The target is an Hsp20/alpha crystallin family protein from a Planctomycetales bacterium, and the sequence shown may be just one domain of it. The site lies mainly along two of its strands, where nonpolar side chains are flanked by charged ones.

Target sequence: MAERHSFFVPTRHPCAPDWQPPVDVYRCPRGWLVKVDLAGVRRDEIRVSCRQRQLVITGERRDCRVIDGQQAYSMEICYSQFERRIELPVEIEQLDIQVDYRDGMLLISLSQEGSS

Starting design, a 67-residue minibinder: QRARPARVGGLRIYIGPPEDPSPEALRRFRRSFARFLRRLLARFEEDPSGFSEEDLEFNRAQLRELQ

This is the structural model for those sequences.
Amino acid sequence: MAERHSFFVPTRHPCAPDWQPPVDVYRCPRGWLVKVDLAGVRRDEIRVSCRQRQLVITGERRDCRVIDGQQAYSMEICYSQFERRIELPVEIEQLDIQVDYRDGMLLISLSQEGSS
Amino acid sequence: QRARPARVGGLRIYIGPPEDPSPEALRRFRRSFARFLRRLLARFEEDPSGFSEEDLEFNRAQLRELQ
């Protein structure tokens, strides 16, 4: 009697994220701007990966406040592993990448080579 | 891991080759990534404000590894 798999319902694939950050994508005259809402995420816990036409934002949002005896009353904020995939109509390695992270907002600028 | 890192805006960016690349595809990827790093370093030289020394040193090391 070792059927305990029913108590640990697989919520997702082993590599699946716990949440997906909101993302805006803008078409610009010389490229693209991607904005990712990562409020509460530390800069050193953000990973940006590019491959072909795919831009992938991964990382972790920690809930660093632990209070003994607390009970959930109303909870909307997701924590732990996040991942967001964005596919553009162009090969990303052909673009110049600039990144800014400020006030929990990640800005990724993707522009044509040689533009400034 | 076949993806190569660069530091941009104080963040680590990983750029990878196509899946299951042939040796020729890997050579093209290395050239493309080297070109990317050269452009990145050139932008630091044009506008050094907002750039960290750590980012510059990291990216220069990555470029040397490809040469």

The binder pairs its second strand with target Val48 and Cys50, while its first helix lies by target Asp96 and Ile97. Every structure and outcome here reflects a computed picture of the interface, and none was measured at the bench.

Problem: Both chains have an Arg43. What happens when R43Q replaces the binder's, in the first helix?

Solution: Predicted binding is much weaker. The arginine forms a salt bridge with target Asp96 and rests against Gln98, whereas the variant cannot be placed reliably. Neutral glutamine cannot keep that charge pair, which may explain the loss. The starting design remains the running best.

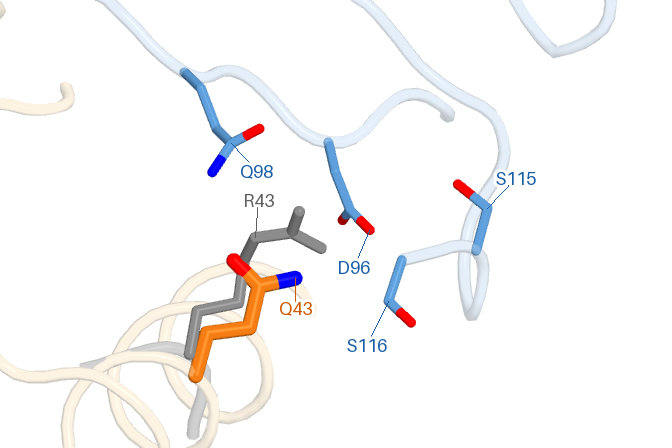
R43Q is overlaid on the earlier pose near target Asp96 and Gln98, with the old side chain gray, the new one orange and target residues blue. The close-ups each come from a single predicted structure, whose polar contacts are dashed; the text follows the consensus of the predictions, so the two can differ.

Problem: What comes of G9D, in the loop between the binder's strands, together with I15H in the second strand?

Solution: The pair is expected to reduce affinity sharply. Gly9 makes a backbone hydrogen bond to target Arg43, and Ile15 grazes target Cys50, Glu93 and Ile97. The variant has no dependable pose. Lost loop flexibility or added strand polarity could be responsible, and neither mutation is kept.

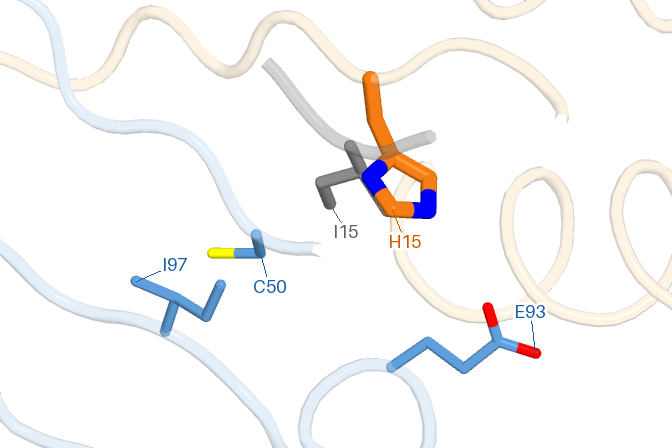
I15H is laid onto the earlier pose beside target Cys50, Glu93 and Ile97.

Problem: How does the binder's second strand take two lysines, I13K and I15K?

Solution: This is expected to be a far weaker binder. Ile13 sits against target Val48 and Val99, with Ile15 near Ile97; with the lysines, the binder's position becomes uncertain. Burying charges against such nonpolar groups is probably costly, and both isoleucines stay.

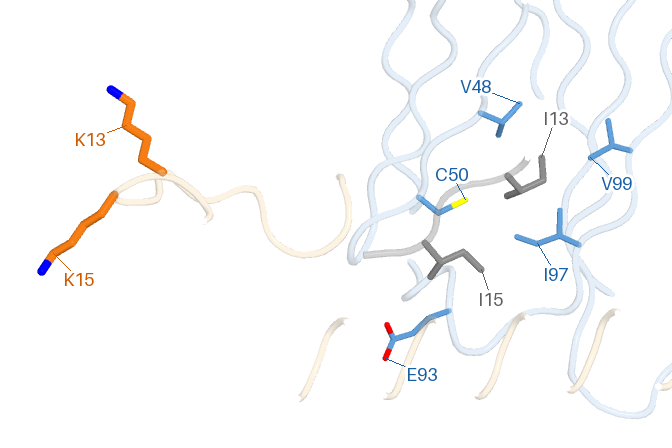
I13K and I15K are shown on the earlier pose with target Val48, Cys50, Glu93, Ile97 and Val99.

Problem: What if G10A in the binder's loop accompanies Y14W in its second strand?

Solution: Predicted binding is far weaker, so both are dropped. Gly10 only brushes target Arg43, while Tyr14 lies against target Arg47 and Ser49 and pairs its backbone with Val48 and Cys50. No trustworthy arrangement emerges for the variant, and this step cannot separate the two mutations.

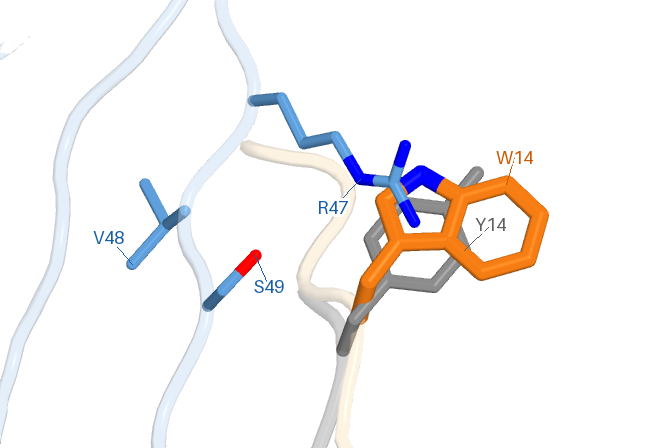
Y14W is superimposed on the earlier pose near target Arg47, Val48 and Ser49.

Problem: And if that tyrosine alone becomes glutamate, Y14E?

Solution: Predicted binding is about the same. Glu14 gives up the contacts with target Arg47 and Ser49 but retains the backbone hydrogen bonds to Val48 and Cys50. This suggests that strand pairing matters more here than the aromatic ring. The running best is unchanged.

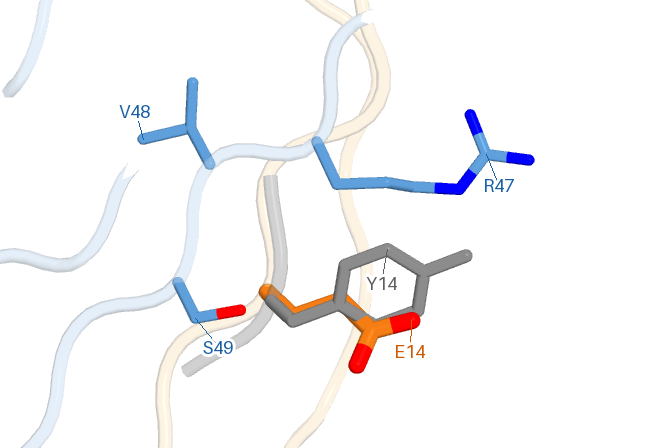
Y14E is shown with target Arg47, Val48 and Ser49.

Problem: What does V8H do in the binder's first strand?

Solution: It is expected to reduce affinity greatly. Val8 nestles against target Gln98 and Val99, but with histidine the complex is too uncertain to read. A larger, more polar ring may fit poorly where a compact nonpolar group sits. Valine stays.

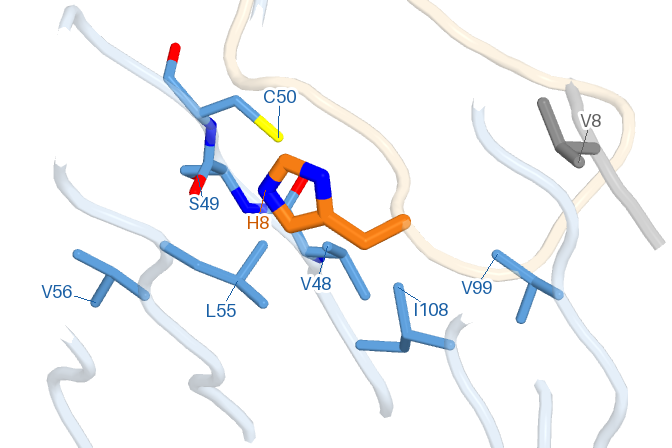
V8H is laid onto the earlier pose, with target Val48, Cys50 and Val99 among the residues drawn.

Problem: How does an aromatic ring fare in the second strand, with I13F?

Solution: Predicted binding is weaker, and the mutation is discarded. Phe13 keeps the contacts with target Val48 and Val99 and adds Ile97. Binder Ile15 and Pro18 gain contacts with target Cys50 and Glu93, respectively, but binder Val8 and Arg43 both lose target Gln98. The bulkier ring may shift the interface at a cost that outweighs the gains.

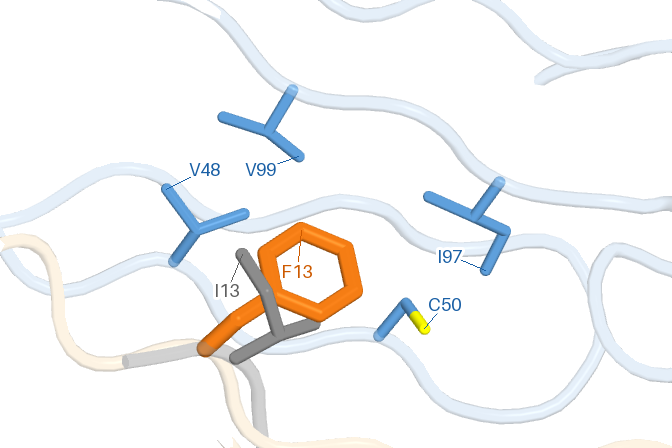
I13F is shown among target Val48, Cys50, Ile97 and Val99.

Problem: What is the effect of the loop mutation G10A by itself?

Solution: The variant is expected to be a much weaker binder. Gly10 has only a glancing contact with target Arg43, yet alanine leaves the binder without a reliable placement. Contacts do not explain this; perhaps the loop needs backbone angles that favor glycine. Gly10 stays, and this mutation alone could account for the earlier result with Y14W.

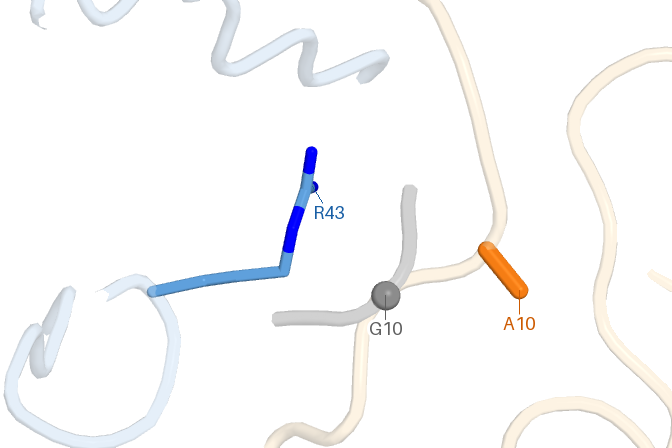
G10A is overlaid on the earlier pose beside target Arg43.

Problem: What follows from I15F, in the binder's second strand?

Solution: The mutation is expected to enhance affinity. Where isoleucine scarcely reaches target Cys50, Glu93 and Ile97, phenylalanine settles against them, apparently filling spare room. Binder Arg39 also gains a hydrogen bond to the backbone of target Leu95, although binder Arg43 loses contact with Gln98. I15F is carried forward in the running best.

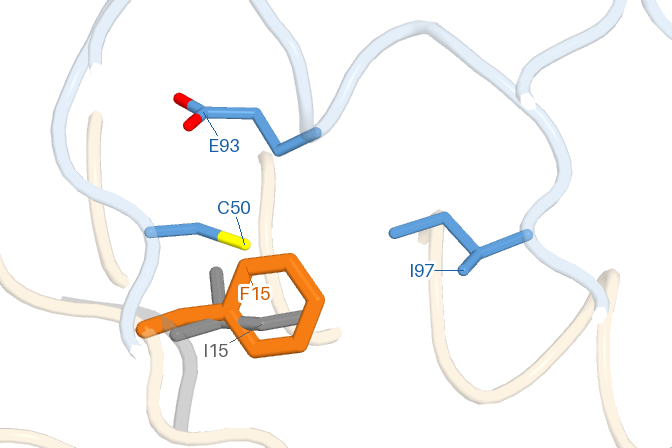
I15F is shown with target Cys50, Glu93 and Ile97.

Problem: How does the design respond to G9S in the loop plus F15H in the second strand?

Solution: Predicted binding is much weaker, and neither mutation is adopted. Gly9 hydrogen bonds to target Arg43 and Phe15 covers target Cys50, Glu93 and Ile97, but the variant's contacts cannot be assigned. Serine may restrict the loop, or histidine may be too polar for that patch.

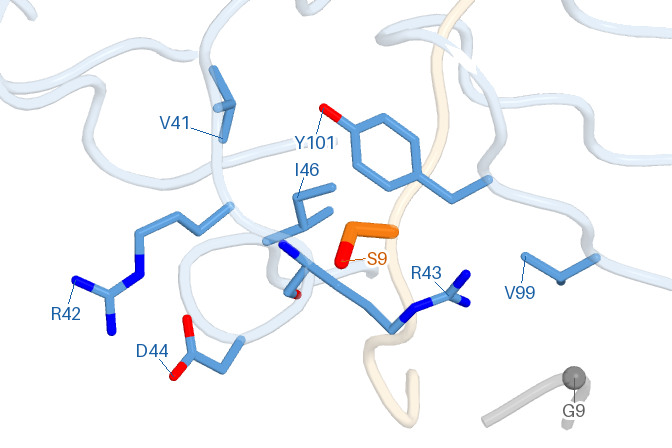
G9S is placed on the earlier pose near target Arg43, Ile46, Val99 and Tyr101.

Problem: R39K preserves a positive charge in the binder's first helix. What is the result?

Solution: This is expected to be a weaker binder. Lysine keeps the salt bridges to target Asp96 and Glu113 but lacks arginine's hydrogen bonds to the backbone of Glu93 and Leu95, and its close fit against Glu113. Gains along the binder's second strand do not compensate. Arginine, which stays, probably suits this spot because its broad guanidinium group can serve several partners at once.

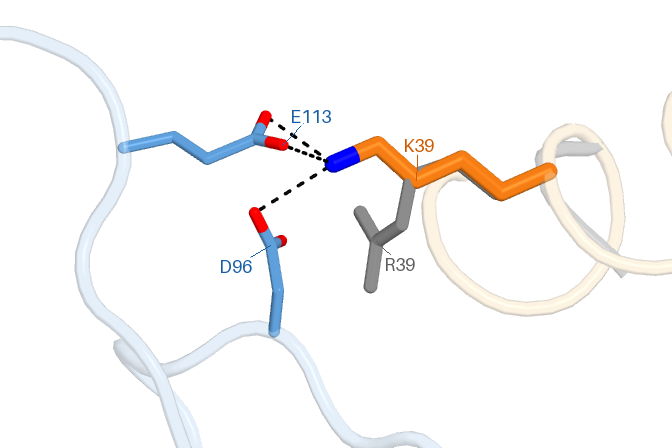
R39K is shown with target Asp96 and Glu113, the old binder laid onto the new pose.

Problem: What about mutating two neighbors in the second strand, F15L and G16A?

Solution: Together they are expected to reduce affinity greatly. Leu15 touches target Ile97 but no longer Cys50 or Glu93. Ala16 keeps the backbone pairing with target Cys50 and adds contact with Arg51, while binder Val8 and Arg39 lose some of their contacts. Removing the ring is a plausible cause, though it is not tested alone. Both mutations are set aside.

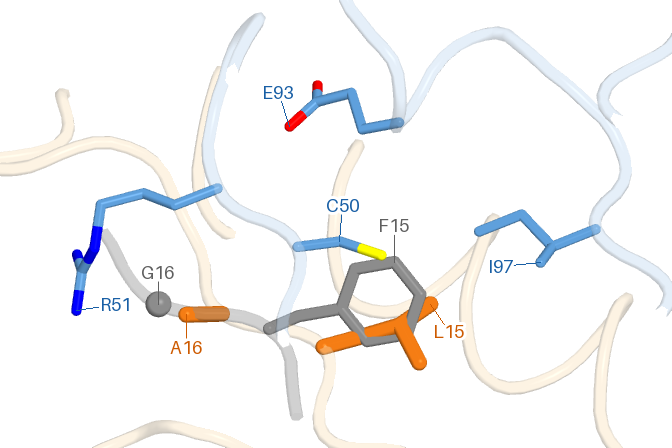
F15L and G16A are shown beside target Cys50, Arg51, Glu93 and Ile97.

Problem: Where do G9E in the loop and I13M in the second strand lead?

Solution: Predicted binding is far weaker. In the running best, which stands, Gly9 bonds to target Arg43 and Ile13 leans on target Val48; the variant finds no convincing position. Losing either the flexible glycine or the strand-favoring branch of isoleucine could be to blame.

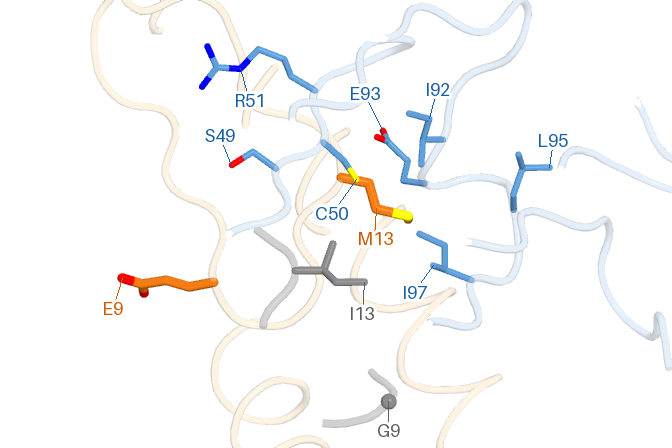
I13M and G9E are laid onto the earlier pose, with target Cys50, Arg51, Glu93 and Ile97 among the residues drawn.

Problem: What happens with an acid in the first strand, V8D?

Solution: A much weaker binder is expected. Valine's contacts with target Gln98 and Val99 give way to an unresolved interface. Aspartate is close to valine in size, so this result and V8H together suggest that the position needs a nonpolar side chain. Val8 is retained.

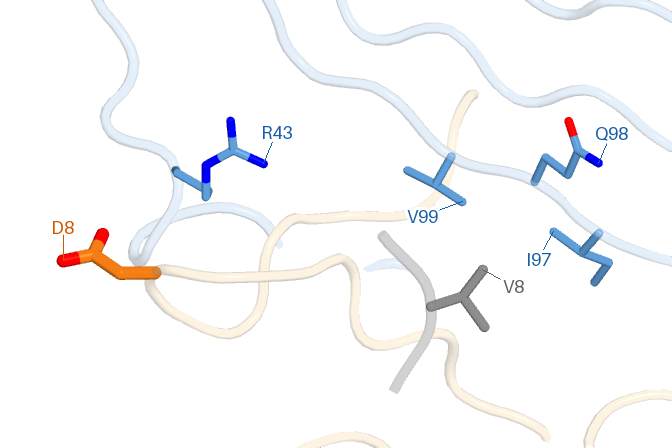
V8D is overlaid on the earlier pose near target Arg43, Ile97, Gln98 and Val99.

Problem: How do I13S in the second strand and P18L in the following loop fare?

Solution: They are expected to reduce affinity steeply, and both are left behind. Ile13 meets target Val48 and Pro18 meets target Gln52, whereas the variant's pose is in doubt. Serine offers little nonpolar surface and leucine lacks proline's rigidity; either may matter.

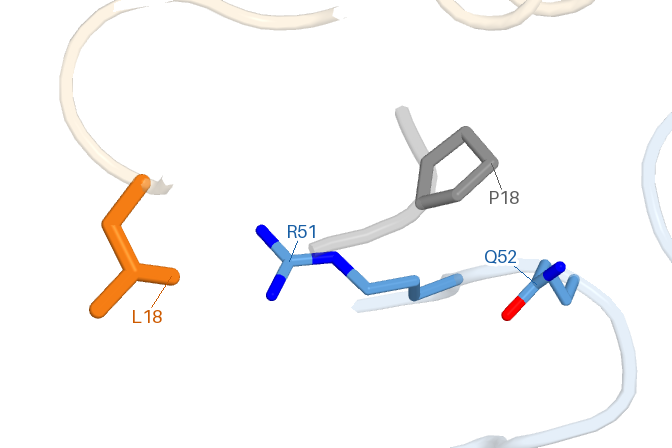
P18L is shown on the earlier pose with target Arg51 and Gln52.

Problem: What results from combining Y14E and G16L in the second strand?

Solution: Predicted binding is stronger, and this becomes the running best. Both positions keep their backbone pairing. Glu14 touches target Ser49 where tyrosine touched Arg47, Leu16 adds contact with target Arg51, and binder Val8 now reaches Ile97. Since Y14E alone changed little in the starting design, leucine lying along arginine's long side chain is the likelier cause, though G16L is not tested separately.

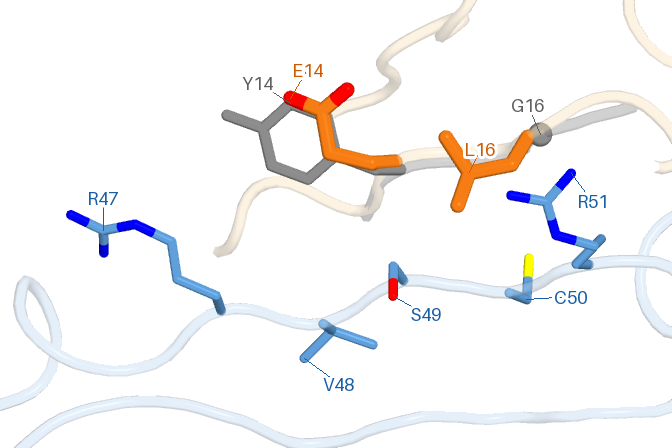
Y14E and G16L are shown along target Arg47, Val48, Ser49, Cys50 and Arg51.

Problem: What does F36V do in the binder's first helix?

Solution: It is expected to reduce affinity. Phe36 rests on target Ile97, while valine meets Glu93 instead, and binder Arg39 loses its hydrogen bonds to the backbone of target Glu93 and Leu95. The large ring may hold the helix where Arg39 can make those bonds. Phenylalanine stays.

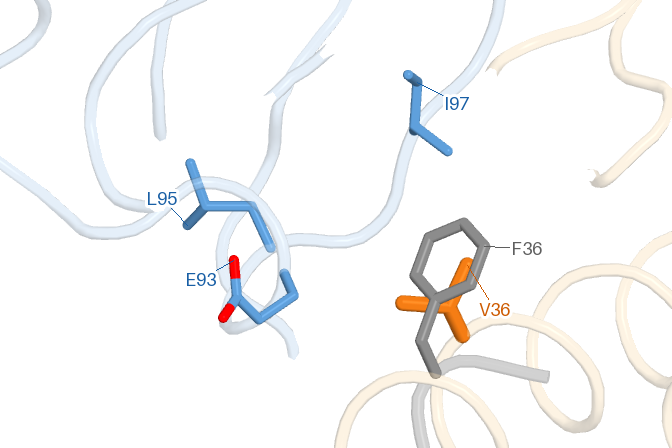
F36V is shown near target Glu93, Leu95 and Ile97.

Problem: What about P5L in the first strand with S32A in the first helix?

Solution: Predicted binding is essentially unchanged. Neither proline nor leucine at position 5 makes a lasting target contact, and Ala32 touches target Glu93 just as serine does. The hydroxyl seems dispensable, but the running best remains as it is.

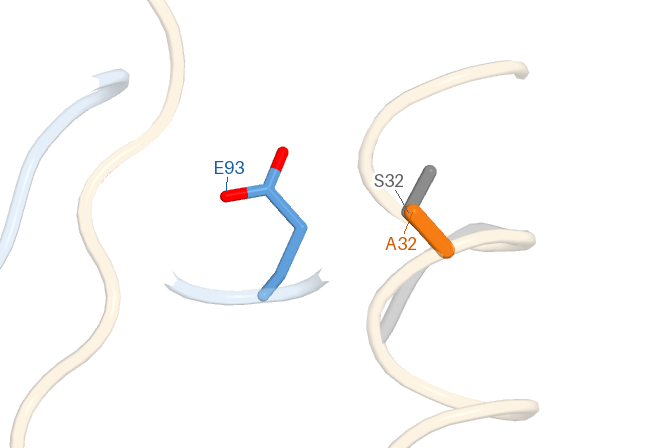
S32A is shown beside target Glu93.

Problem: How does the first helix respond to exchanging one ring for another, F36H?

Solution: The variant is expected to be a far weaker binder and is not kept. His36 still touches target Ile97, but binder Val8 loses that residue, Phe15 loses target Glu93, and Arg39 loses its bond to the Glu93 backbone. Binder Leu11 gains target Ile46. Taken with F36V, this suggests that position 36 needs both bulk and nonpolar character.

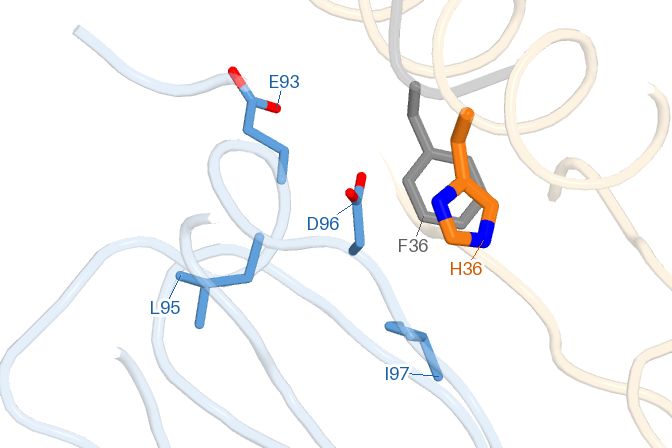
F36H is shown with target Glu93, Leu95, Asp96 and Ile97.

The best design overall carries Y14E, I15F and G16L. It is expected to be a much stronger binder than the starting design, and its interface is predicted with confidence.

Final sequence: QRARPARVGGLRIEFLPPEDPSPEALRRFRRSFARFLRRLLARFEEDPSGFSEEDLEFNRAQLRELQ

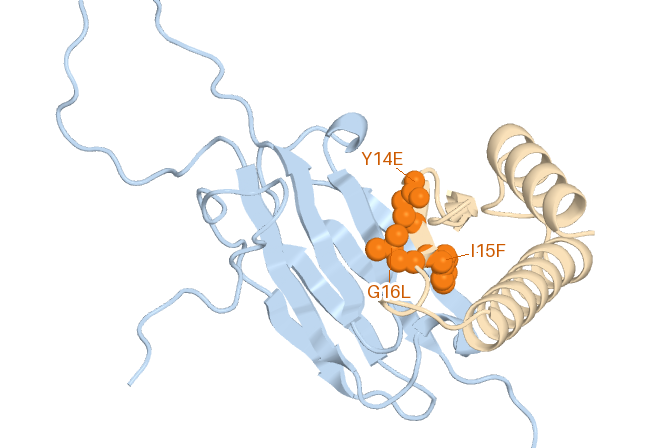
The final complex shows the target in pale blue and the binder in pale orange, with side chains that differ from the start as orange spheres.

So what does this target want? The predictions favor a binder strand whose backbone, at positions 14 and 16, pairs with target Val48 and Cys50. Along it they favor isoleucine at 13, against target Val48 and Ile97, and phenylalanine at 15, against Cys50 and Glu93. Position 14 accepts tyrosine or glutamate, and leucine at 16, beside target Arg51, probably helps. Ahead of that strand, they favor a compact nonpolar valine at 8 and glycine at 10. Glycine at 9 is also prudent, although it is only ever replaced alongside other mutations.

In the binder's helix, the predictions favor a large nonpolar ring at 36 against target Ile97, arginine at 39 to engage target Asp96, Glu113 and the nearby backbone, and arginine at 43 beside Asp96. They argue against polar or charged side chains at binder positions 8 and 36, and probably at 13 and 15, as well as a bulky ring at 13, a small side chain at 36, and giving up either of those arginines.